# An antibody Fv against a bacterial ClpX-type ZB domain-containing protein

Target, ClpX-type ZB domain-containing protein: MKNSNAKESNVITQTDWRLQGQDWLREELLRYERYAPVRHGSEHDHCEFCWVPFRSREVPGTVREGYVTQDRRWICDTCYEDFKLMFEWILET

Starting Fv, with the heavy and light chains each numbered sequentially: VH: EVQLVQSGAEVKKPGASVKVSCKASGYISPDDYFHWVRQAPGQGLEWIGYIINKKGVTTYRRKFQGRVTMTADTSTSTVYMELSSLRSEDTAVYYCARSHKRPPVNRFDYWGQGTLVTVSS VL: DVQVTQSPSSLSASVGDRVTITCRSSQSLEDSRFPIFMSWYLHKPGKAPQLLIYENYFRASGVPDRFSGSGSGTDFTLTISSLQPEDFATYYCQQMFRGRFTFGQGTKVEIK

Folding the sequences together gives this model.
Amino acid sequence: MKNSNAKESNVITQTDWRLQGQDWLREELLRYERYAPVRHGSEHDHCEFCWVPFRSREVPGTVREGYVTQDRRWICDTCYEDFKLMFEWILET
Amino acid sequence: EVQLVQSGAEVKKPGASVKVSCKASGYISPDDYFHWVRQAPGQGLEWIGYIINKKGVTTYRRKFQGRVTMTADTSTSTVYMELSSLRSEDTAVYYCARSHKRPPVNRFDYWGQGTLVTVSS
Amino acid sequence: DVQVTQSPSSLSASVGDRVTITCRSSQSLEDSRFPIFMSWYLHKPGKAPQLLIYENYFRASGVPDRFSGSGSGTDFTLTISSLQPEDFATYYCQQMFRGRFTFGQGTKVEIK
């Protein structure tokens, strides 16, 4: 796997519009899941980086599955692939 | 319950700088975004940029890059926008607005009262 | 750069009328992996802008249900189902795309 992201991540971290100080996400354990609404959180959820909405139904501009932390914070496939090395995420199965 | 109170009107000459303050009261998250938006006379709203409160991360609209600086003083819950090399077309009402990090960030739900900046020779 | 075209630029209407305002995002060469978020604001002279609709569809707290948002892709609409005297104002859409924010040029809604 190419590691061009390591050097770009150090510079790009300060210029990538998705990086908004999410240091609390470093080294988190992630599971890949289909999105299901939380009770009373009947709203959809959003990716912690790009804000793409997660919905259980097919809605244009939304996603139906992705990576989730133990406290139910969601990360879409695009942002996972882009930032997994920077954040040193651990995929749990 | 969040209130944003901005500094008073300013009159400046071309070439000067202006620094507008926006003091927040009520609950403010370190991750909240503070945006600056202006409206020149007879014109629409124009987004200038944002600062993420405590983290100091900024993003500026390209046309203001190099002339605008946004800062935050967390001890006073105040954010600032400084615009340099002023020109007459910078005459506008300048607003600060808050959006929460948690989605979506273009939900500017609290606005300051506006600060008139007049640039005239 | 993604542009936002708001139409009409002005309209005249009577109390009780249905009003529709549209915003269209330009199709750019930028990455389409990320969503377009549209919000709508009301602005009266001498007052701060007021959020009406966020995330295309959701009404902000305290906004009457005569205001609704719709649309997808690049085409978005604000509808006022029955115009009230307090609704005469200028309306702005605002797009967020990839961390950049762009207002439409505004729609002035005037009493007929």

All structures and binding effects described here were computed, and none was measured.

## Light CDR1 and CDR2

The first variant evaluated was heavy p.Val57Pro/light p.Phe34Tyr, and it was predicted to be a looser binder than the starting Fv, which remained the working design. Light Phe34, in CDR1, had rested against target Trp17, Arg18, Cys50 and Thr78, while heavy Val57, in CDR2, had no consistent partner. The variant could not be placed reliably on the target. A tyrosine hydroxyl can be costly to bury, and proline restricts the backbone, so either replacement could have been responsible.

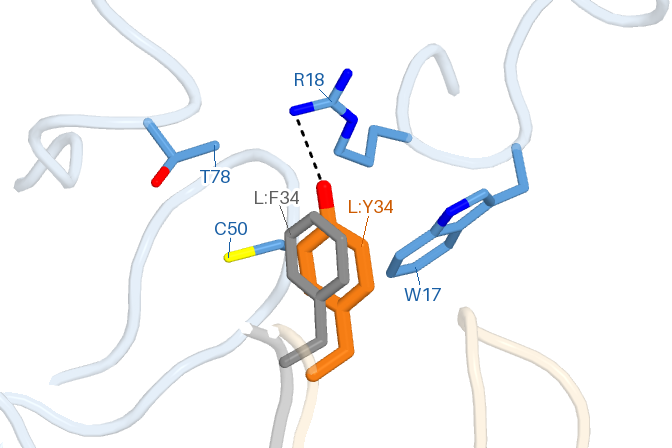
Light p.Phe34Tyr, with the old side chain in gray, the new one in orange, and target Trp17, Arg18, Cys50 and Thr78 in blue. These views use one predicted model apiece and draw its polar contacts as dashes; the text follows the consensus of the predictions, so the two can differ.

Following light p.Glu55Val, the Fv was predicted to bind far more weakly than the working design. Light Glu55, in CDR2, had lain against target His44 and His46 and hydrogen-bonded to both. A carboxylate is a good acceptor for a histidine NH, whereas valine is shorter and its side chain cannot hydrogen-bond. No dependable structure of the complex emerged, so the loss of this polar pairing was a likely explanation only. Glutamate stayed.

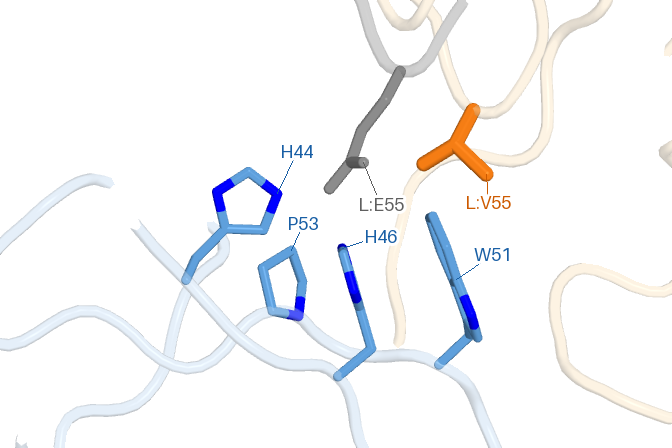
Light p.Glu55Val with target His44, His46, Trp51 and Pro53.

With light p.Phe34Trp, predicted binding held about steady. The indole kept the phenyl ring's contacts with target Trp17, Arg18 and Cys50, but target Thr78 lost touch with both this position and light Arg33. Elsewhere, heavy Lys55 gave up its hydrogen bond and packing at target Gly21 and settled against target Trp24. The site appeared to accept a larger aromatic ring without rewarding it, and the working design kept phenylalanine.

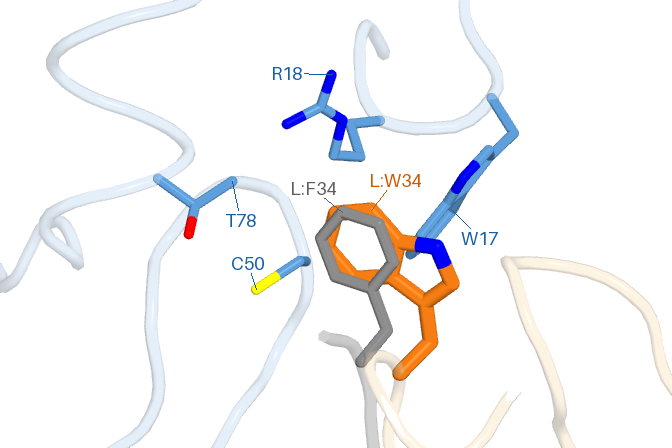
Light p.Phe34Trp among target Trp17, Arg18, Cys50 and Thr78.

## Around the target's Gln20 and histidines

When heavy p.Tyr33Arg/heavy p.Arg102Tyr/light p.Phe58Met was introduced into the working design, predicted binding declined steeply. Heavy Tyr33, in CDR1, had hydrogen-bonded to target Gln20, and light Phe58, in CDR2, had leaned on target His44. Heavy Arg102, in CDR3, had formed a salt bridge with target Glu48 while lying against the similarly charged target Arg73. Tyrosine could not supply that salt bridge, but the variant had no trustworthy binding orientation, and the loss could not be assigned to any one replacement. None was kept.

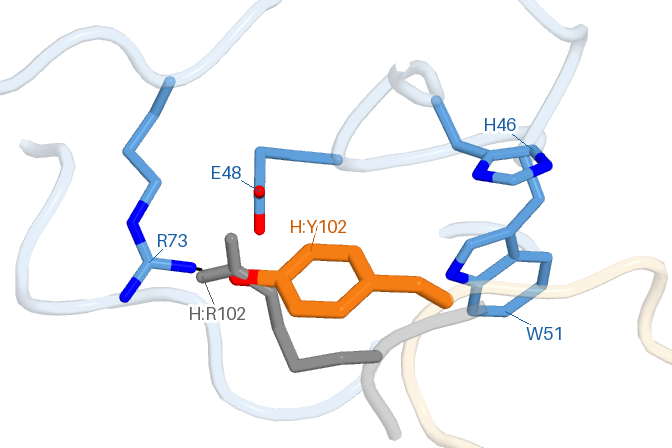
Heavy p.Arg102Tyr with target His46, Glu48, Trp51 and Arg73.

According to the structural model, light p.Arg33His/light p.Glu55Tyr greatly decreased binding, and the working design was left unchanged. Light Arg33, in CDR1, had touched target Thr78, and light Glu55 had engaged target His44 and His46. The variant's placement was too uncertain to reveal new contacts. Tyrosine, like valine before it, removed the carboxylate facing the histidines. This suggested a shared cause, although the replacement at light position 33 may also have contributed.

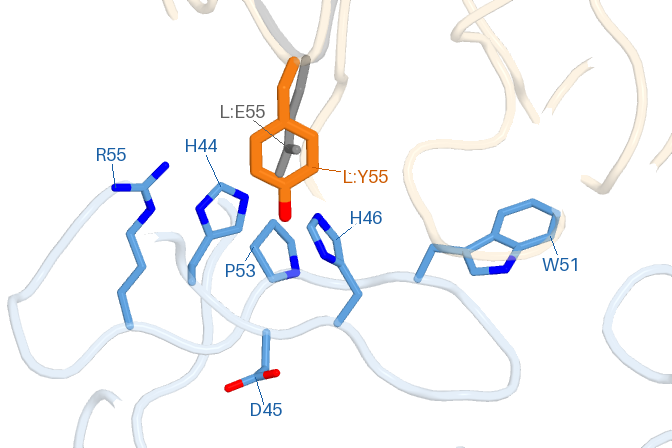
Light p.Glu55Tyr, with the variant laid onto the earlier design's pose, near target His44, Asp45, His46, Trp51, Pro53 and Arg55.

By the model's reckoning, the heavy p.Lys55Asn/light p.Tyr57Phe/light p.Arg98Glu variant was a stronger binder, and it became the working design. In heavy CDR2, Lys55 had touched target Gly21 and hydrogen-bonded to its backbone, whereas Asn55 bonded to the backbone of target Gln20. In light CDR2, Tyr57 had made no lasting contact, and Phe57 just grazed target Val59. In light CDR3, Glu98 lay against target Trp17, as arginine had. Target Trp51 also gained contact with heavy Tyr33 and lost it with light Phe37.

A short, neutral amide may suit exposed backbone better than a flexible lysine does, but this variant did not separate the effects of its three replacements.

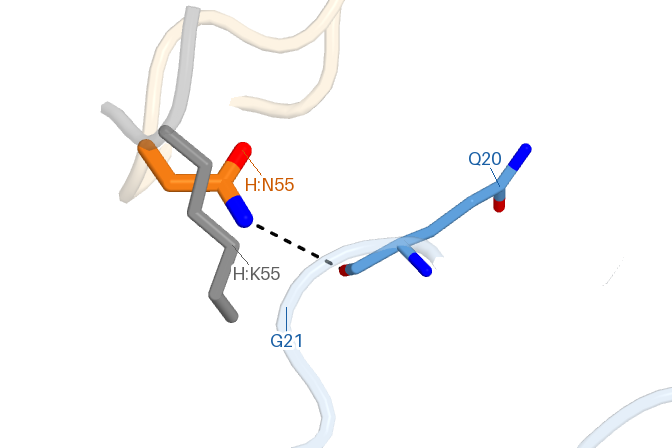
Heavy p.Lys55Asn beside target Gln20 and Gly21.

## Around the target's tryptophans

Next to be evaluated was light p.Gly99Val, which gave a looser predicted binder than the working design. Light Gly99, in CDR3, had only skimmed target Trp17 and Trp51, while valine packed against both. The contacts alone did not explain the decline, since hydrophobic packing usually helps. A branched side chain may have crowded the site, or the loop may have needed a backbone shape that glycine adopts more easily. Glycine was retained.

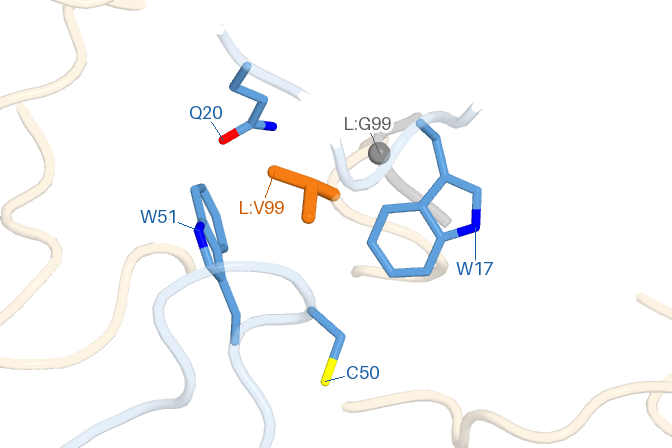
Light p.Gly99Val with target Trp17, Gln20, Cys50 and Trp51.

Following heavy p.Lys54Arg, the Fv was predicted to bind more strongly, and the replacement entered the working design. Lysine at this CDR2 position had scarcely reached target Trp24, but arginine rested against it. Heavy Tyr50 also came into contact with target Trp51, and heavy Asn55 and Arg102 gained hydrogen bonds to the backbones of target Gly21 and Arg72, respectively. A flat guanidinium group pairs well with an indole ring. Together with the other gains, this plausibly outweighed the new arginine's closeness to the positive charge of target Arg73.

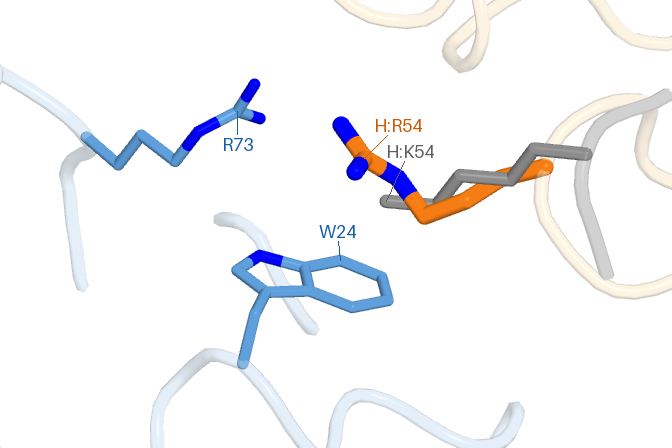
Heavy p.Lys54Arg, with the old binder laid onto the new pose, beside target Trp24 and Arg73.

With heavy p.Asn55His/heavy p.Val105Leu/light p.Arg33Val, computed binding weakened sharply, and the variant was set aside. In the working design, heavy Asn55 bonded to the backbone of target Gln20 and Gly21, and heavy Val105, in CDR3, sat against target Trp51. Light Arg33 by then formed a salt bridge with target Asp82, close to the positive target Arg18. The variant could not be positioned with confidence. Larger side chains might have disturbed either heavy-chain site, and valine could not preserve the salt bridge, but the share of each was unknown.

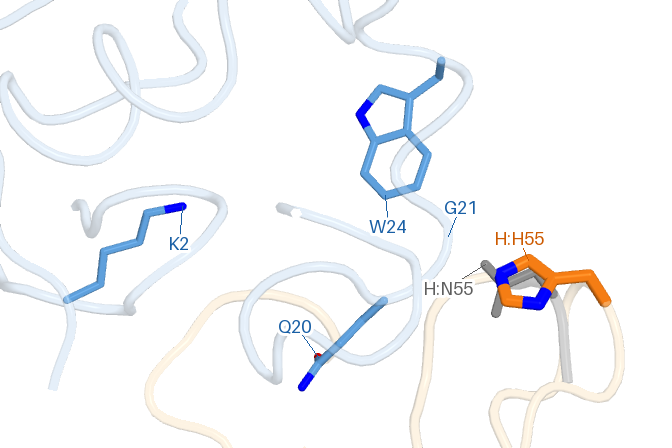
Heavy p.Asn55His with target Lys2, Gln20, Gly21 and Trp24.

When heavy p.Val105Ala/light p.Glu98Arg was introduced into the working design, modelled binding declined, and neither replacement was kept. Heavy Ala105 still met target Trp51, and the restored light Arg98 still met target Trp17. However, heavy Tyr50 parted from target Trp51 and light Phe57 from target Val59, while light Phe58 gained contact with target His44. Alanine may have covered the tryptophan less fully than valine, or the charge reversal may have been unfavorable. Neither was tested alone.

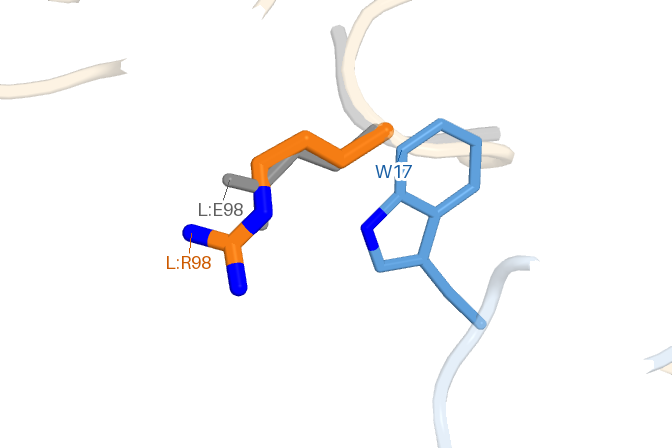
Light p.Glu98Arg next to target Trp17.

## Light CDR1 beside target Arg18

According to the structural model, light p.Phe34Asp decreased binding by a wide margin. Phenylalanine had nestled against target Trp17, Arg18 and Cys50, whereas aspartate held no stable contact. The heavy chain lost contacts too: Tyr50 with target Trp51, Val57 with target Gln20, and the Asn55 hydrogen bond to target Gly21. Given that tryptophan had been tolerated, this site seemed to need a broad nonpolar surface, for which a small acid was no substitute even near a target arginine. The working design kept light Phe34.

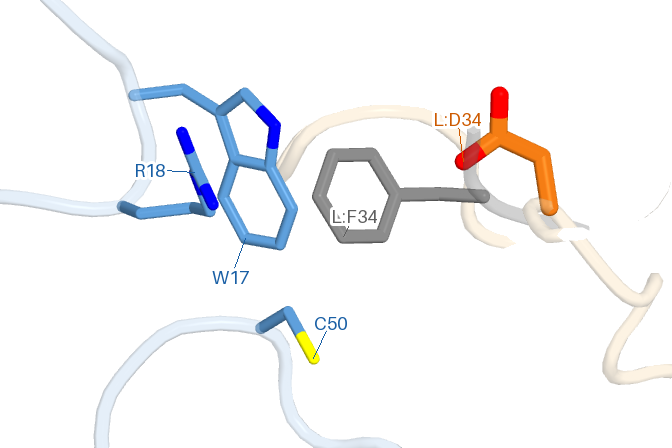
Light p.Phe34Asp with target Trp17, Arg18 and Cys50.

By the model's reckoning, the light p.Arg33Ser/light p.Glu98Ile variant was a far weaker binder than the working design, and it was dropped. Light Ser33 made no persistent contact, losing the salt bridge to target Asp82 along with the like-charge approach to target Arg18. Light Ile98 stayed against target Trp17.

The Fv also shifted on the target. Heavy Asp31 lost its salt bridge to target Arg73, heavy Arg54 moved away from that same residue, and heavy Tyr50 left target Trp51. In exchange, heavy Arg102 paired with target Glu48, heavy Tyr33 packed against target Gln20, and light Phe58 met target His44. Every variant lacking light Arg33 had fared much worse, suggesting that it mattered, though it was never replaced alone.

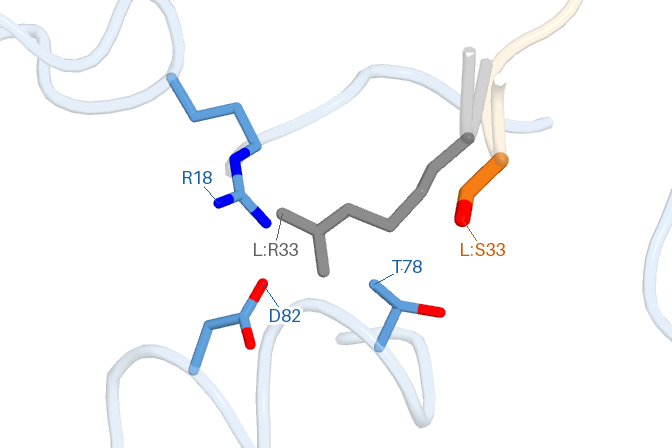
Light p.Arg33Ser with target Arg18, Thr78 and Asp82.

## Heavy CDR3

Evaluation of heavy p.Pro104Gly gave a tighter predicted binder, which became the working design. Proline had brushed target His44 and His46, and glycine brushed only His46. Heavy Lys101 and Arg102 lost hydrogen bonds to the backbones of target Glu48 and Arg72, respectively, and heavy Lys101 took the place of Arg102 as a close like-charged neighbor of target Arg73. These contacts did not account for the gain. Glycine's freer backbone may have relieved strain in the loop.

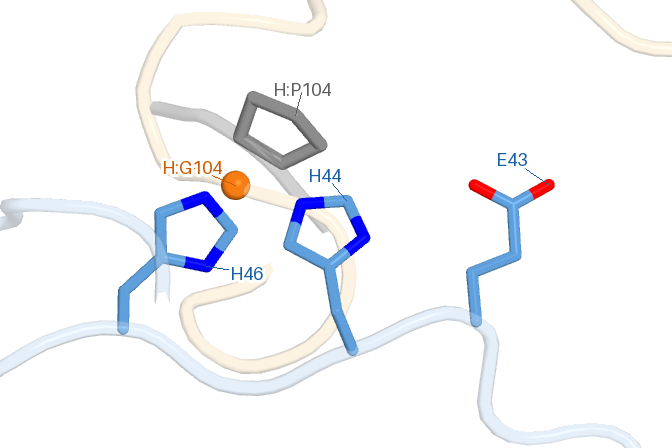
Heavy p.Pro104Gly near target Glu43, His44 and His46.

Following heavy p.Arg107Lys, the Fv was expected to bind about as strongly as before. Arginine had made only glancing contact with target His44, while lysine formed a salt bridge with target Glu43. Such a pair can yield little net benefit because both charges must give up some contact with water, which may have been the case here. The working design retained arginine.

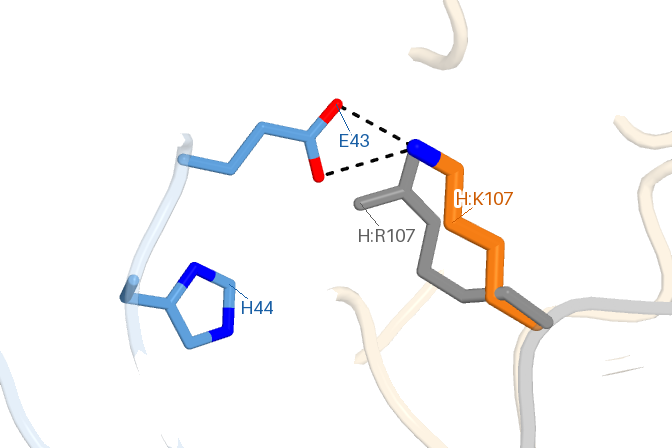
Heavy p.Arg107Lys with target Glu43 and His44.

With heavy p.His100Asn/heavy p.Pro103Tyr, predicted binding improved, and both replacements were carried forward. Heavy position 100 had no regular target partner before or after, and heavy Tyr103 touched target His44 and His46 as faintly as proline had. Nearby, heavy Lys101 regained its hydrogen bond to the backbone of target Glu48, packed against target Trp51 and moved clear of target Arg73. Heavy Arg102 bonded again to the backbone of target Arg72, while light Phe101 lost contact with target Trp51. The benefit was probably indirect, through the shape of the loop, and could not be credited to either replacement alone.

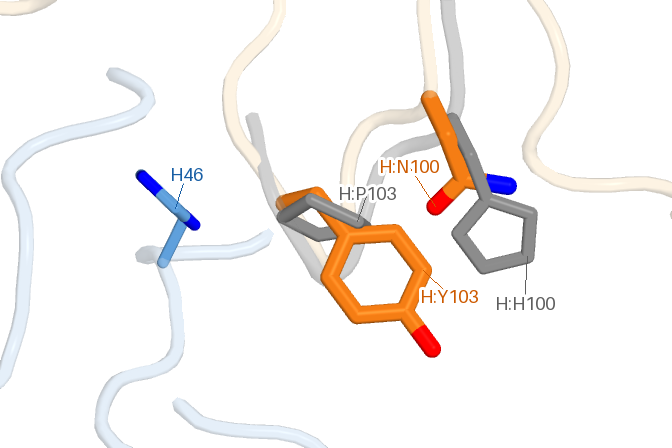
Heavy p.His100Asn/heavy p.Pro103Tyr with target His46.

## The whole interface

The best design overall carried heavy p.Lys54Arg/p.Lys55Asn/p.His100Asn/p.Pro103Tyr/p.Pro104Gly and light p.Tyr57Phe/p.Arg98Glu. It was predicted to bind far better than the starting Fv, and its interface was modelled with confidence.

Final sequence: VH: EVQLVQSGAEVKKPGASVKVSCKASGYISPDDYFHWVRQAPGQGLEWIGYIINRNGVTTYRRKFQGRVTMTADTSTSTVYMELSSLRSEDTAVYYCARSNKRYGVNRFDYWGQGTLVTVSS VL: DVQVTQSPSSLSASVGDRVTITCRSSQSLEDSRFPIFMSWYLHKPGKAPQLLIYENFFRASGVPDRFSGSGSGTDFTLTISSLQPEDFATYYCQQMFEGRFTFGQGTKVEIK

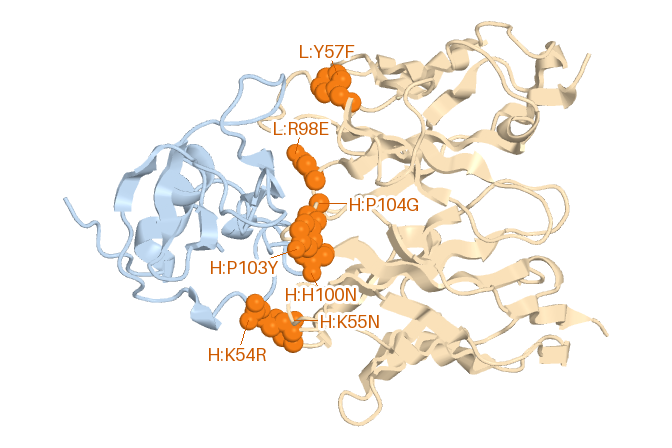
The whole final complex, with the target in pale blue, the binder in pale orange, and the side chains that differ from the start as orange spheres.

The predictions favored a binder that covered the target's tryptophans. Target Trp17 was met by light Glu98 and by an aromatic ring at light position 34, where phenylalanine and tryptophan served about equally. Target Trp51 was surrounded by heavy Tyr33, Tyr50, Lys101 and Val105 and light Met96. Target Trp24 was better matched by arginine than lysine at heavy position 54. Light Phe37, Phe57 and Phe58 extended the packing over target Pro53, Arg55, Val59 and Pro60.

Around that packing, the predictions favored matched polar partners. Light Glu55 hydrogen-bonded to target His46, and heavy Tyr33, Tyr50 and Asn55 to target Gln20. Salt bridges joined heavy Asp31 to target Arg73, heavy Lys101 to target Glu48, heavy Arg102 to target Asp45, and light Arg33 to target Asp82, though none of these bridging residues was tested singly. Glycine was preferred at heavy position 104 and light position 99, as was the heavy Asn100 and Tyr103 pair, perhaps for reasons of loop shape.

The predictions argued against a small acid at light position 34, removal of the carboxylate at light position 55, a branched side chain at light position 99 and, less certainly, loss of light Arg33. An added contact was not enough in itself to improve predicted binding.